# Fitting an antibody Fv to the active-site face of a thioredoxin

The active-site face of thioredoxin poses a mixed chemical problem. A tryptophan, a cysteine and two prolines form a nonpolar ridge, flanked by an arginine on one side and a loop with exposed backbone on the other. A binder has to cover the ridge while accommodating the polar groups around it.

The target is a thioredoxin from Planctomycetaceae: MSTSTQSAVLTLEDATFDVQVRQSKQPVLVDVWATWCPPCRILGPTIDALAEDFAGRAVIGKLDADQAPQTVSALGVSALPTVLIFQDGEVVKRLVGVHSKEAYTAVLDQLLD

The starting binder is an antibody Fv: VH: QVQLKQSDAELVKPGASVKISCKASGYTSPLSYVHWVKQKPEQGLDWIGYINPETGETKYNEKFKDKVTLTADKSSSTASMHLNSLTSEDSAVYFCKRHEGQLLYWGQGTTLTVSS VL: DILMTQSHKFMSTSVGDRVSITCKASQDVRNYLAWYQQKPGRSPKVLIYSATKRHTGVPDRFTGSGSGTDFTLTISNVQSEDLTDYFCQQDWLPPETFGVGTKLELK

Modelled complex:
């Protein structure tokens, strides 16, 4: 019987966002999305790839706007998808819309220097 | 209460243009997309496209890309669909639809009649 | 484009029956599947979203099931007001596409 392989992408929630993101010692990339957001589906494979590429070096998570409305509102997100990149509890980059894997990689690499 | 209210039925001549509007009320989230759908009598539904009312981003069904232009005005909470070069094949009921959270709401429909 | 096929254009039933309306997608749409009811002259009413979840105010007798390519809307204890048209719709990939519909009629 195969064990279920946990996704490298962390599911973020209102209740745990502070611990998982703001208190993280590693950079955190947060993909803010919703099931009814068509371009969010295009971004999904990129987020999966980033989570594998940065395993152990950065946290890659997804925040569902329907399941985490308090956090999404507090982050000032007004369009989906929006990627927020955190360092030391602070947003250091906000990317609205779909960007290339290379664009996200460049930001994370810079923070890991 | 969440509501999408569409403009009144239109009777127009071939070759003309028309704008159909969809006004949102009761929505608490700015995040969702306004979609447009065409339904001809006794036929299925055709998805036309969407617009993100916050960014202006659009996506069109290839069938309609030369027929339709989608716009949105945030200040009036109104999305609009402009149809050009009307023919009898454009006669249909047109709907807008938009999510509030996971719940999807439809407008009441706007009947367009293109009469020779 | 993802083709949505409803194999029966018409289905006959009686009040109190259980009926199942099927919908097949030409490719995997995950759970991005909705079911609609539409009465003549009215806008579509969302019954089911995300393949299995009932929309606000939809009676428990409406049940959605399936995932991937094969989906079913089941109506238990059919009521007279249920004798109308039903469509499936995928919103996994643009263009969103609809089944041609199944008309539920009195036997």
């Amino acid at each position: 019987m195969s064990t279920s392989t946990q996704s490298a992408v962390l599911t973020l929630e209102d209740a745990t966002f502070d611990v998982q993101v703001r208190q993280s010692k590693q950079p955190v990339l947060v993909d803010v999305w919703a099931t009814w957001c068509p371009p969010c589906r295009i971004l999904g494979p990129t987020i999966d790839a980033l989570a594998e590429d940065f395993a152990g070096r950065a946290v890659i998570g997804k925040l569902d706007a329907d399941q985490a409305p308090q956090t999404v509102s507090a982050l000032g997100v007004s369009a989906l998808p929006t990627v927020l990149i955190f360092q030391d509890g602070e947003v250091v980059k906000r990317l609205v819309g779909v960007h290339s894997k290379e664009a996200y990689t460049a930001v994370l690499d810079q923070l890991l220097d | 209460q969440v509501q999408l209210k569409q403009s009144d039925a239109e009777l127009v001549k071939p070759g003309a243009s028309v704008k159909i509007s969809c006004k949102a009320s009761g929505y608490t989230s700015p995040l969702s997309y306004v979609h447009w759908v065409k339904q001809k009598p006794e036929q299925g539904l055709d998805w036309i496209g969407y617009i993100n009312p916050e960014t202006g981003e659009t996506k069109y069904n290839e069938k309609f890309k030369d027929k339709v232009t989608l716009t949105a005005d945030k200040s009036s909470s109104t999305a609009s669909m402009h149809l050009n070069s009307l023919t009898s094949e454009d006669s249909a009921v047109y709907f807008c639809k938009r999510h509030e959270g996971q719940l999807l709401y439809w407008g009441q429909g706007t009947t367009l009649t293109v009469s020779s | 484009d993802i083709l949505m096929t409803q194999s029966h254009k018409f289905m006959s039933t009686s009040v109190g029956d259980r009926v199942s309306i099927t919908c097949k997608a030409s490719q995997d749409v995950r759970n991005y599947l909705a079911w609609y009811q539409q009465k003549p002259g009215r806008s579509p009413k969302v019954l089911i979203y995300s393949a299995t979840k009932r929309h606000t105010g939809v009676p428990d007798r409406f049940t959605g099931s399936g995932s991937g390519t094969d989906f079913t809307l089941t109506i238990s204890n059919v009521q007279s007001e249920d004798l109308t048209d039903y469509f499936c719709q995928q919103d996994w990939l643009p263009p969103e596409t609809f089944g041609v519909g199944t008309k539920l009629e009195l036997k």

Every structure and binding effect described here comes from computation, not measurement. Heavy- and light-chain residues carry the prefixes H: and L:, with sequential numbering along each chain, and unprefixed residues belong to the target. Each mutant is compared with the parent sequence, meaning the best design so far.

## Around Trp36 and Arg41

Engineered into the starting design, L:p.Tyr32Asp roughly preserves predicted binding. The CDR-L1 tyrosine packs against Thr35 and Arg41, whereas aspartate keeps only a salt bridge to Arg41, and H:Tyr33 loses contact with Trp36. The charge pair seems merely to repay the lost packing, so the parent sequence stays.

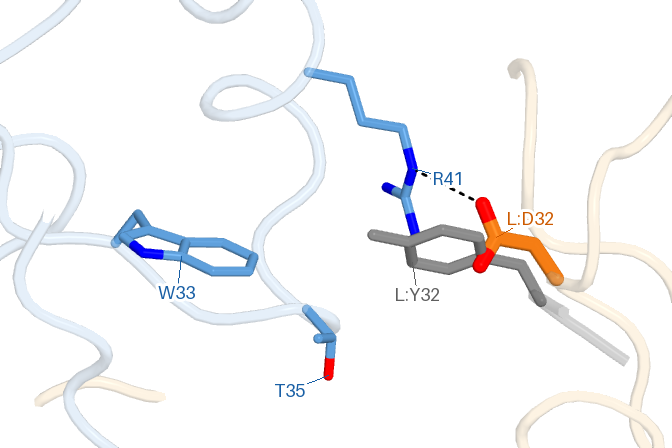
L:p.Tyr32Asp near Thr35 and Arg41, with the old side chain in gray, the new one in orange and target residues in blue. Here and below, any dashes link polar atoms that lie close in one sampled model; some don't hold up in repeat predictions, and the text doesn't count them.

The binder is altered by H:p.His99Lys, and its modelled grip loosens sharply. Both side chains touch Trp36 from CDR-H3, but with lysine, H:Gln102 no longer packs on Asp66. A flat ring may suit the tryptophan better than a flexible, charged chain does.

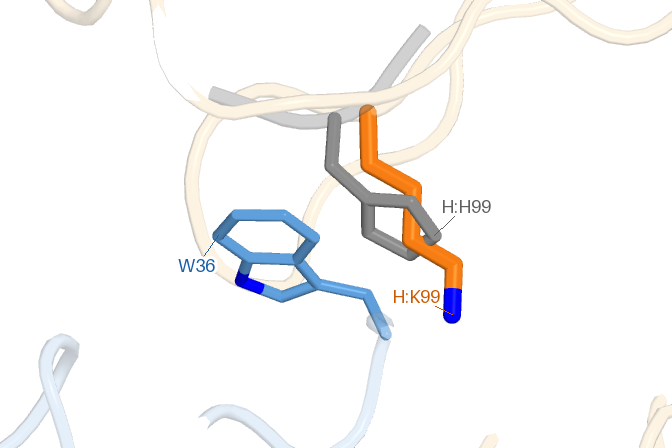
H:p.His99Lys beside Trp36.

The H:p.Leu31Ile mutant is predicted to underperform the parent sequence. This CDR-H1 leucine spans Trp36 and the loop from Val77 to Leu80. Isoleucine misses Val77, and neighbouring H:Ser32 comes off Trp36. The two isomers are similarly hydrophobic, so the likely problem is isoleucine's branch close to the backbone.

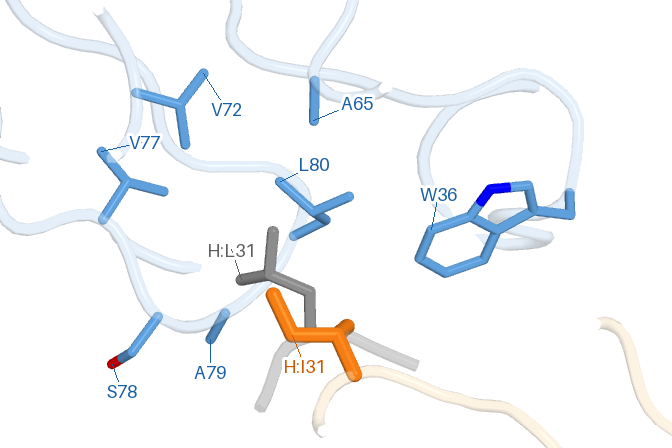
H:p.Leu31Ile among Trp36, Val77, Ser78, Ala79 and Leu80.

Introducing L:p.Tyr32His increases predicted affinity. Histidine retains the packing on Thr35 and replaces packing on Arg41 with a hydrogen bond. It appears to combine a ring for the threonine with a polar partner for the arginine, where aspartate supplies only the latter. This mutant becomes the parent sequence.

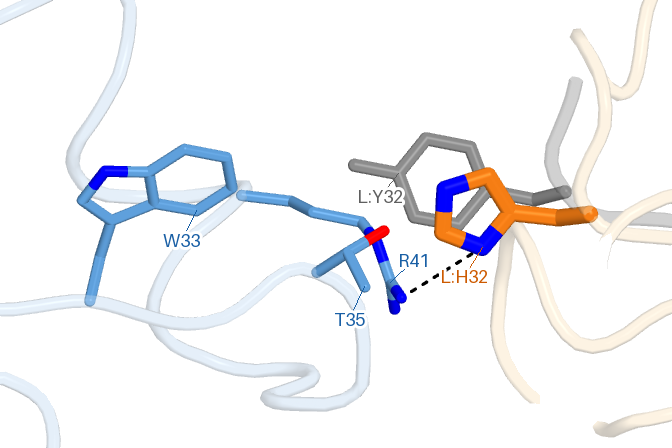
L:p.Tyr32His near Thr35 and Arg41.

## The Ser78 loop and the helix from Pro38 to Arg41

Built into the new parent sequence, H:p.Glu54His weakens computed binding. The CDR-H2 glutamate packs on Ser78, and histidine keeps that contact while adding a hydrogen bond. However, H:Pro30 loses Ser78 and H:Leu31 loses Val77, so the local gain may come at the expense of CDR-H1's fit.

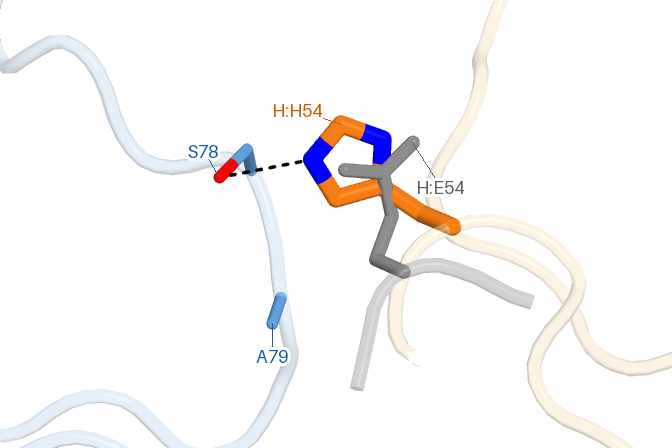
H:p.Glu54His beside Ser78 and Ala79.

With L:p.Trp92Gln, the binder's predicted grip becomes much looser. The backbone at this CDR-L3 position still hydrogen-bonds to Arg41, but the side-chain packing disappears, as does the contact between H:Leu31 and Trp36. Arginine pairs well with broad aromatic surfaces, which glutamine cannot offer.

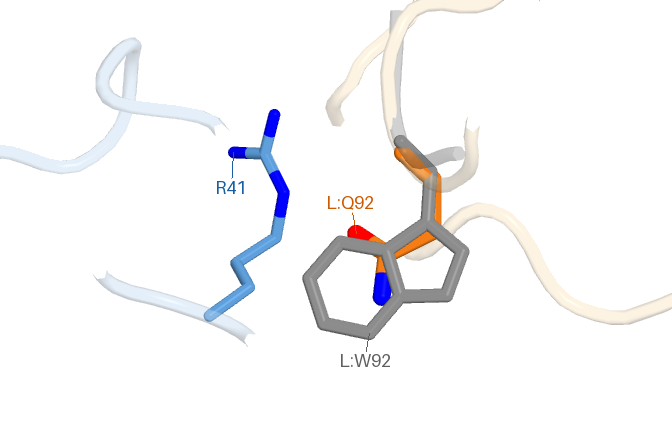
L:p.Trp92Gln beside Arg41.

The H:p.Tyr50Val mutant falls far below the parent sequence in predicted binding. The CDR-H2 tyrosine rests against Pro38, a favourable pairing of aromatic and proline rings. Valine is probably too short to replace it, but the mutant cannot be placed reliably on the target, so its contacts are unknown.

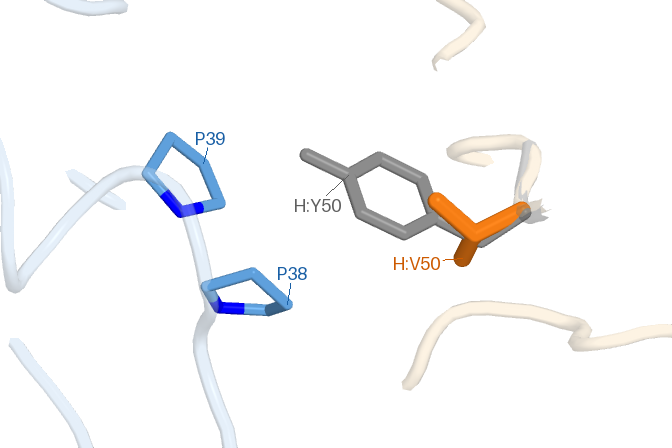
H:p.Tyr50Val, laid onto the earlier design's pose, near Pro38 and Pro39.

Introducing H:p.Leu31Val greatly decreases predicted affinity. Valine only grazes Trp36, Ser78, Ala79 and Leu80, where leucine packs firmly, and it misses Val77. H:Tyr33 also loses Trp36. Valine shares isoleucine's early branch and is a carbon smaller, suggesting that reach matters along with shape.

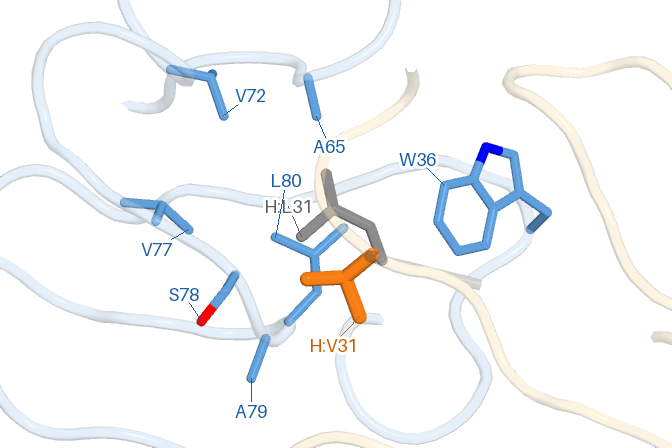
H:p.Leu31Val among Trp36, Val77, Ser78, Ala79 and Leu80.

## The nonpolar ridge and the Leu80 backbone

Engineered into the parent sequence, H:p.Tyr33Phe tightens predicted binding. The CDR-H1 ring still covers Trp36, Cys37, Pro38 and Pro39, but gives up its hydroxyl's hydrogen bond to the Leu80 backbone. H:Tyr50 and H:Glu57 gain packing on Pro39, while H:Ser32 loses Trp36 and L:His32 loses its bond to Arg41 in this model. Removing the hydroxyl may let the binder settle closer around the prolines. The substitution is carried forward.

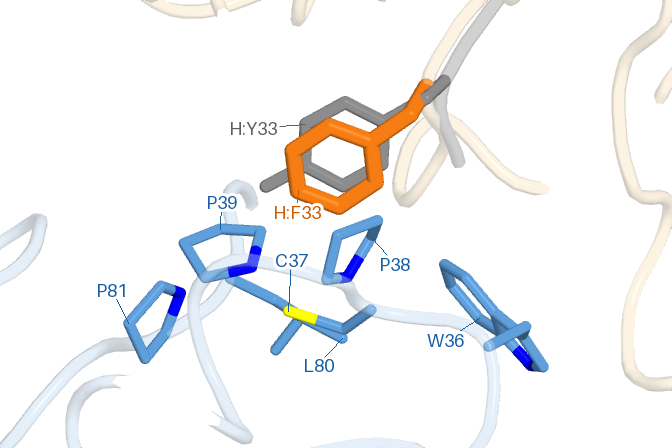
H:p.Tyr33Phe against Trp36, Cys37, Pro38, Pro39 and Leu80.

The binder is next altered by H:p.His35Phe, which leaves its computed grip about as it was. The CDR-H1 histidine scarcely reaches Pro38, whereas phenylalanine packs against it, and L:Glu96 gains a salt bridge to Arg41. These added contacts do not explain the flat result, and histidine stays.

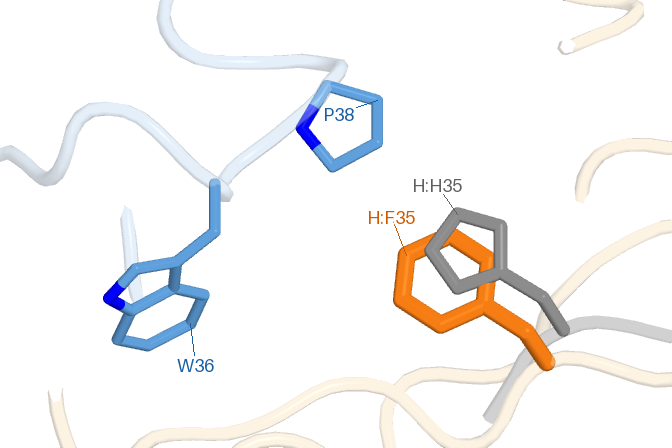
H:p.His35Phe near Trp36 and Pro38.

The H:p.Asn52Gln mutant is predicted to outperform the parent sequence. Asparagine in CDR-H2 only brushes Ala79 and Leu80. Glutamine, one methylene longer, packs on Ala79 and hydrogen-bonds to the Leu80 backbone. H:Glu54 also gains packing on Ser78 and Ala79, although H:Tyr50 loses Pro39. The extra reach plausibly satisfies the backbone that the H:Tyr33 hydroxyl once served. This mutant is the new parent sequence.

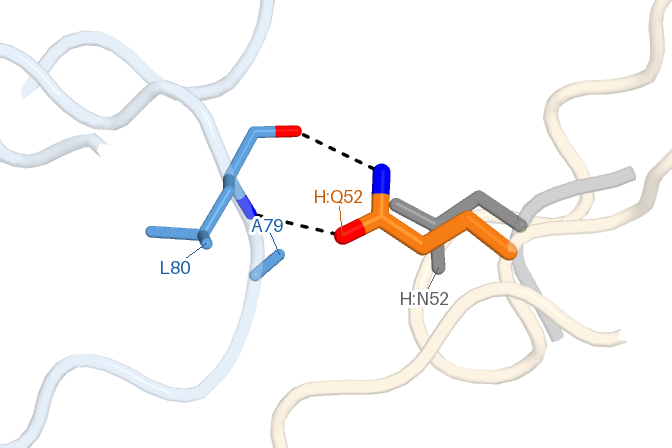
H:p.Asn52Gln beside Ala79 and Leu80.

## The rim at Ser78 and Asp66

Introducing H:p.Glu54Val decreases predicted affinity. In this parent sequence, glutamate hydrogen-bonds to Ser78 and packs on both Ser78 and Ala79. Valine cannot make that bond and hardly meets the serine. H:Pro30 loses Ser78 and H:Gln52 loses both its contacts, suggesting that position 54 helps steady its neighbours.

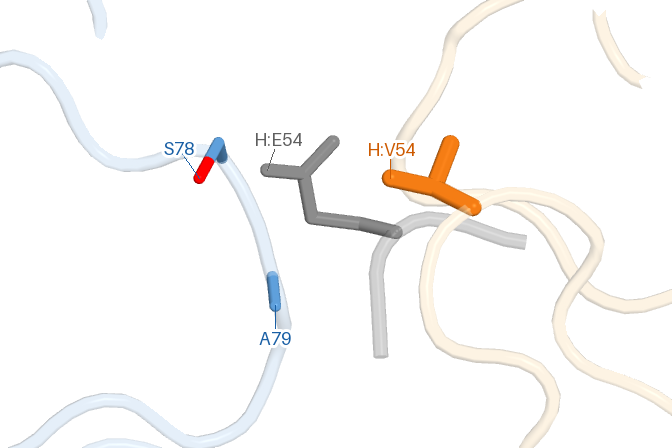
H:p.Glu54Val beside Ser78 and Ala79.

Placed in the same parent sequence, H:p.Glu54Thr preserves computed binding, more or less. Threonine gives up Ala79 but packs on Ser78 and hydrogen-bonds to its backbone, while H:Phe33 gains Leu80. Threonine and valine are similar in shape, so the hydroxyl probably makes the difference, and a negative charge seems dispensable. With no clear gain, glutamate is retained.

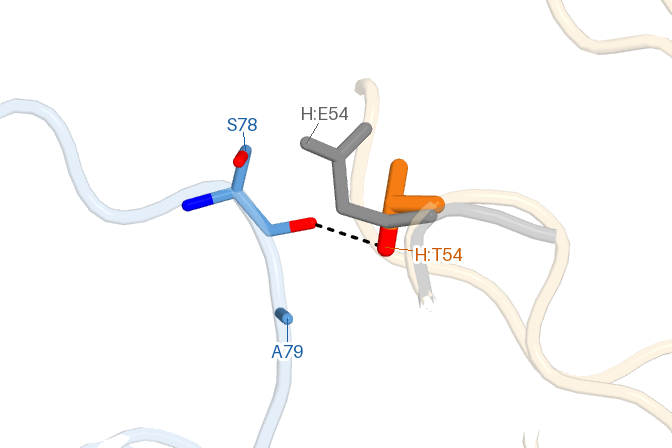
H:p.Glu54Thr beside Ser78 and Ala79.

With H:p.Gln102Lys, the modelled grip stays much the same. Both side chains pack on Asp66 from CDR-H3, and H:Phe33 picks up Leu80. No salt bridge forms despite the opposite charges, which may be why lysine brings no benefit. The substitution is not kept.

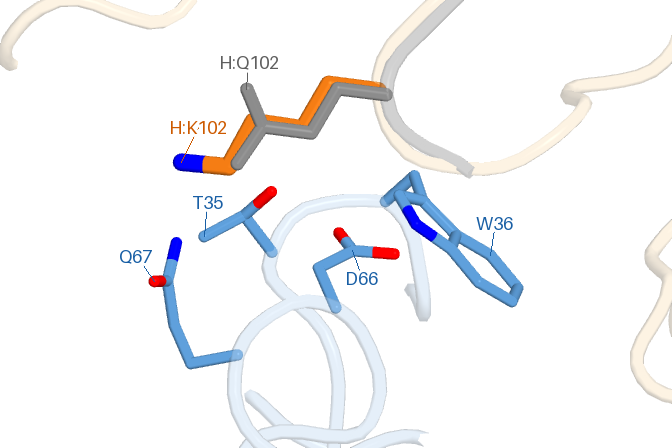
H:p.Gln102Lys near Trp36, Asp66 and Gln67.

## Where CDR-H1 and CDR-H2 meet the target

The H:p.Leu31Asp mutant underperforms the parent sequence in predicted binding. Aspartate keeps Ser78 and Ala79 and hydrogen-bonds to the Leu80 backbone, but forfeits leucine's packing on Val77 and Leu80. H:Pro30 loses Ser78 and H:Gln52 loses Ala79. One hydrogen bond probably cannot repay both the lost packing and the cost of placing a charge among nonpolar groups.

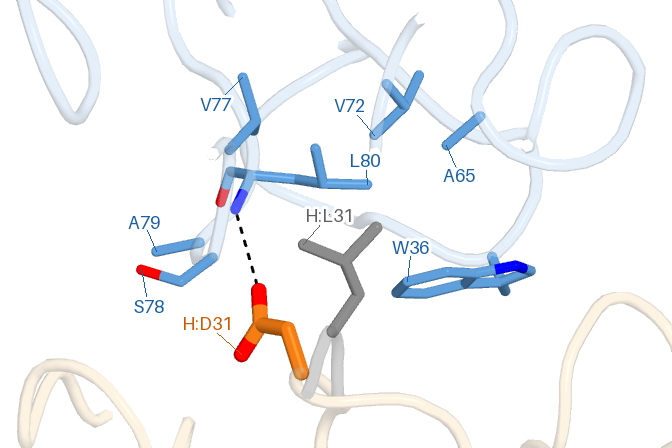
H:p.Leu31Asp among Trp36, Val77, Ser78, Ala79 and Leu80.

Introducing H:p.Phe33Leu causes a large drop in predicted affinity. Where phenylalanine covers Trp36 through Pro39, leucine makes only glancing contact with Trp36 and Pro38. H:Pro30, H:Tyr50 and H:Gln52 all lose packing, despite new contacts from H:Gln52 to the Ser78 backbone and from L:Pro94 to Pro38. The ridge appears to need the breadth of an aromatic ring.

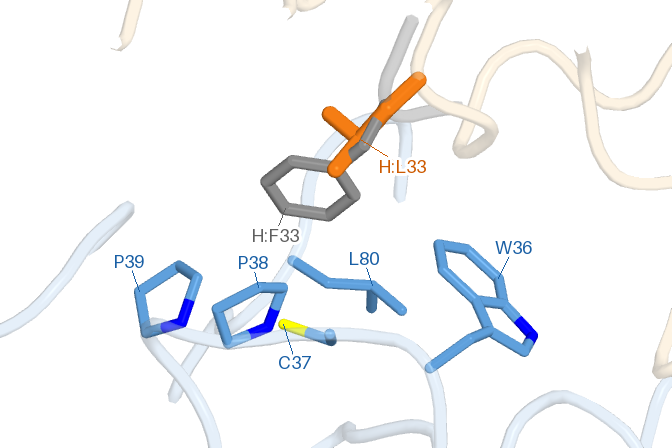
H:p.Phe33Leu near Trp36, Cys37, Pro38 and Pro39.

Engineered into the parent sequence, H:p.Glu54Arg loosens predicted binding. Arginine loses glutamate's hydrogen bond and packing and only skims Ser78. H:Pro30 again leaves Ser78, as it does with histidine and valine but not with threonine. A good residue here seemingly has to bond to the serine without unsettling CDR-H1.

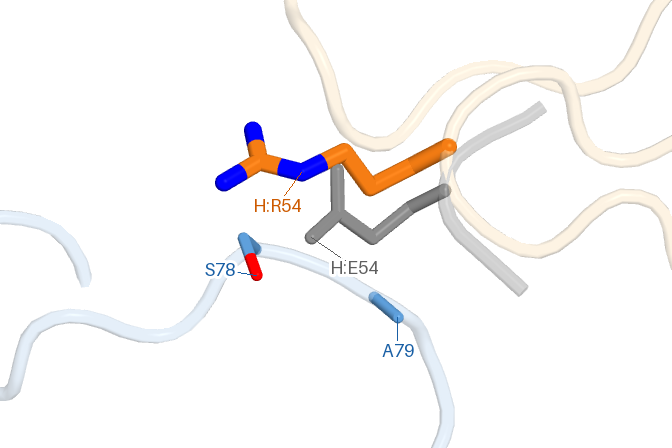
H:p.Glu54Arg beside Ser78 and Ala79.

The binder is altered by H:p.Glu57Asp, and its computed grip is essentially unchanged. The CDR-H2 glutamate packs on Pro39, whereas the shorter aspartate has no lasting contact with the target. That contact probably contributes little, and the parent sequence stands.

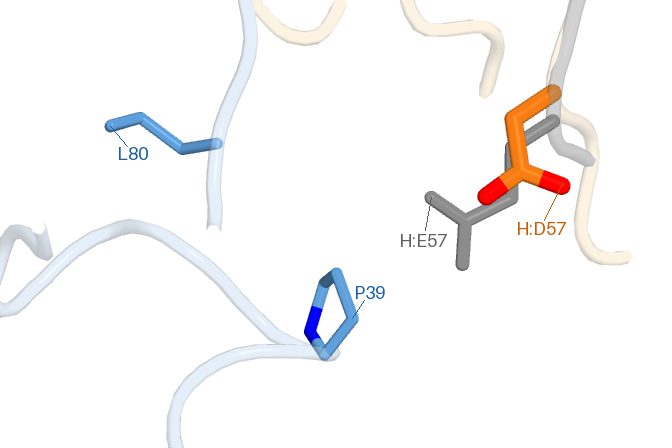
H:p.Glu57Asp near Pro39 and Leu80.

## The interface as a whole

The best design carries L:p.Tyr32His, H:p.Tyr33Phe and H:p.Asn52Gln. It is predicted to bind far better than the starting Fv, with a confidently modelled interface in which L:His32 again hydrogen-bonds to Arg41.

Its sequence is: VH: QVQLKQSDAELVKPGASVKISCKASGYTSPLSFVHWVKQKPEQGLDWIGYIQPETGETKYNEKFKDKVTLTADKSSSTASMHLNSLTSEDSAVYFCKRHEGQLLYWGQGTTLTVSS VL: DILMTQSHKFMSTSVGDRVSITCKASQDVRNHLAWYQQKPGRSPKVLIYSATKRHTGVPDRFTGSGSGTDFTLTISNVQSEDLTDYFCQQDWLPPETFGVGTKLELK

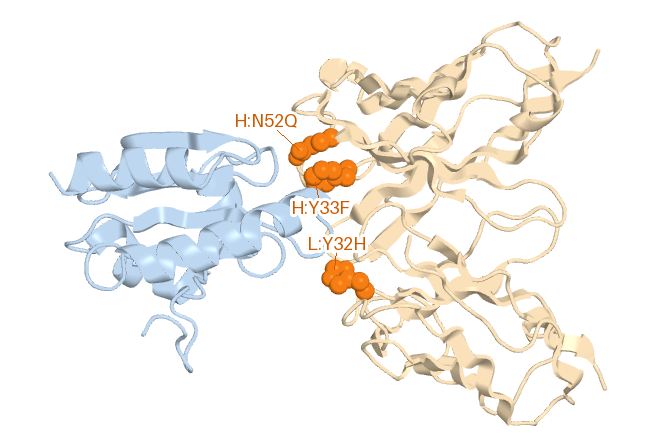
The whole final complex, with the target in pale blue, the binder in pale orange and the side chains that differ from the start as orange spheres.

The predictions favour rings against the ridge: phenylalanine at H:33 across Trp36 to Pro39, tyrosine at H:50 on Pro38, and histidine at H:99 on Trp36, which the H:Gly101 backbone also hydrogen-bonds. Around Arg41 they favour tryptophan at L:92 and histidine at L:32, alongside backbone hydrogen bonds from L:Asp91 and L:Trp92.

Along the loop from Val77 to Leu80, the models prefer leucine at H:31, glutamine at H:52 to reach the Leu80 backbone, and glutamate or threonine at H:54 to bond with Ser78. H:35, H:57 and H:102 tolerate the substitutions tried without gaining from them.

The changes to avoid, on these predictions, are non-aromatic replacements for the key rings, early-branched or charged side chains at H:31, and histidine, valine or arginine at H:54. A new hydrogen bond or salt bridge is expected to help only when the packing around it largely survives.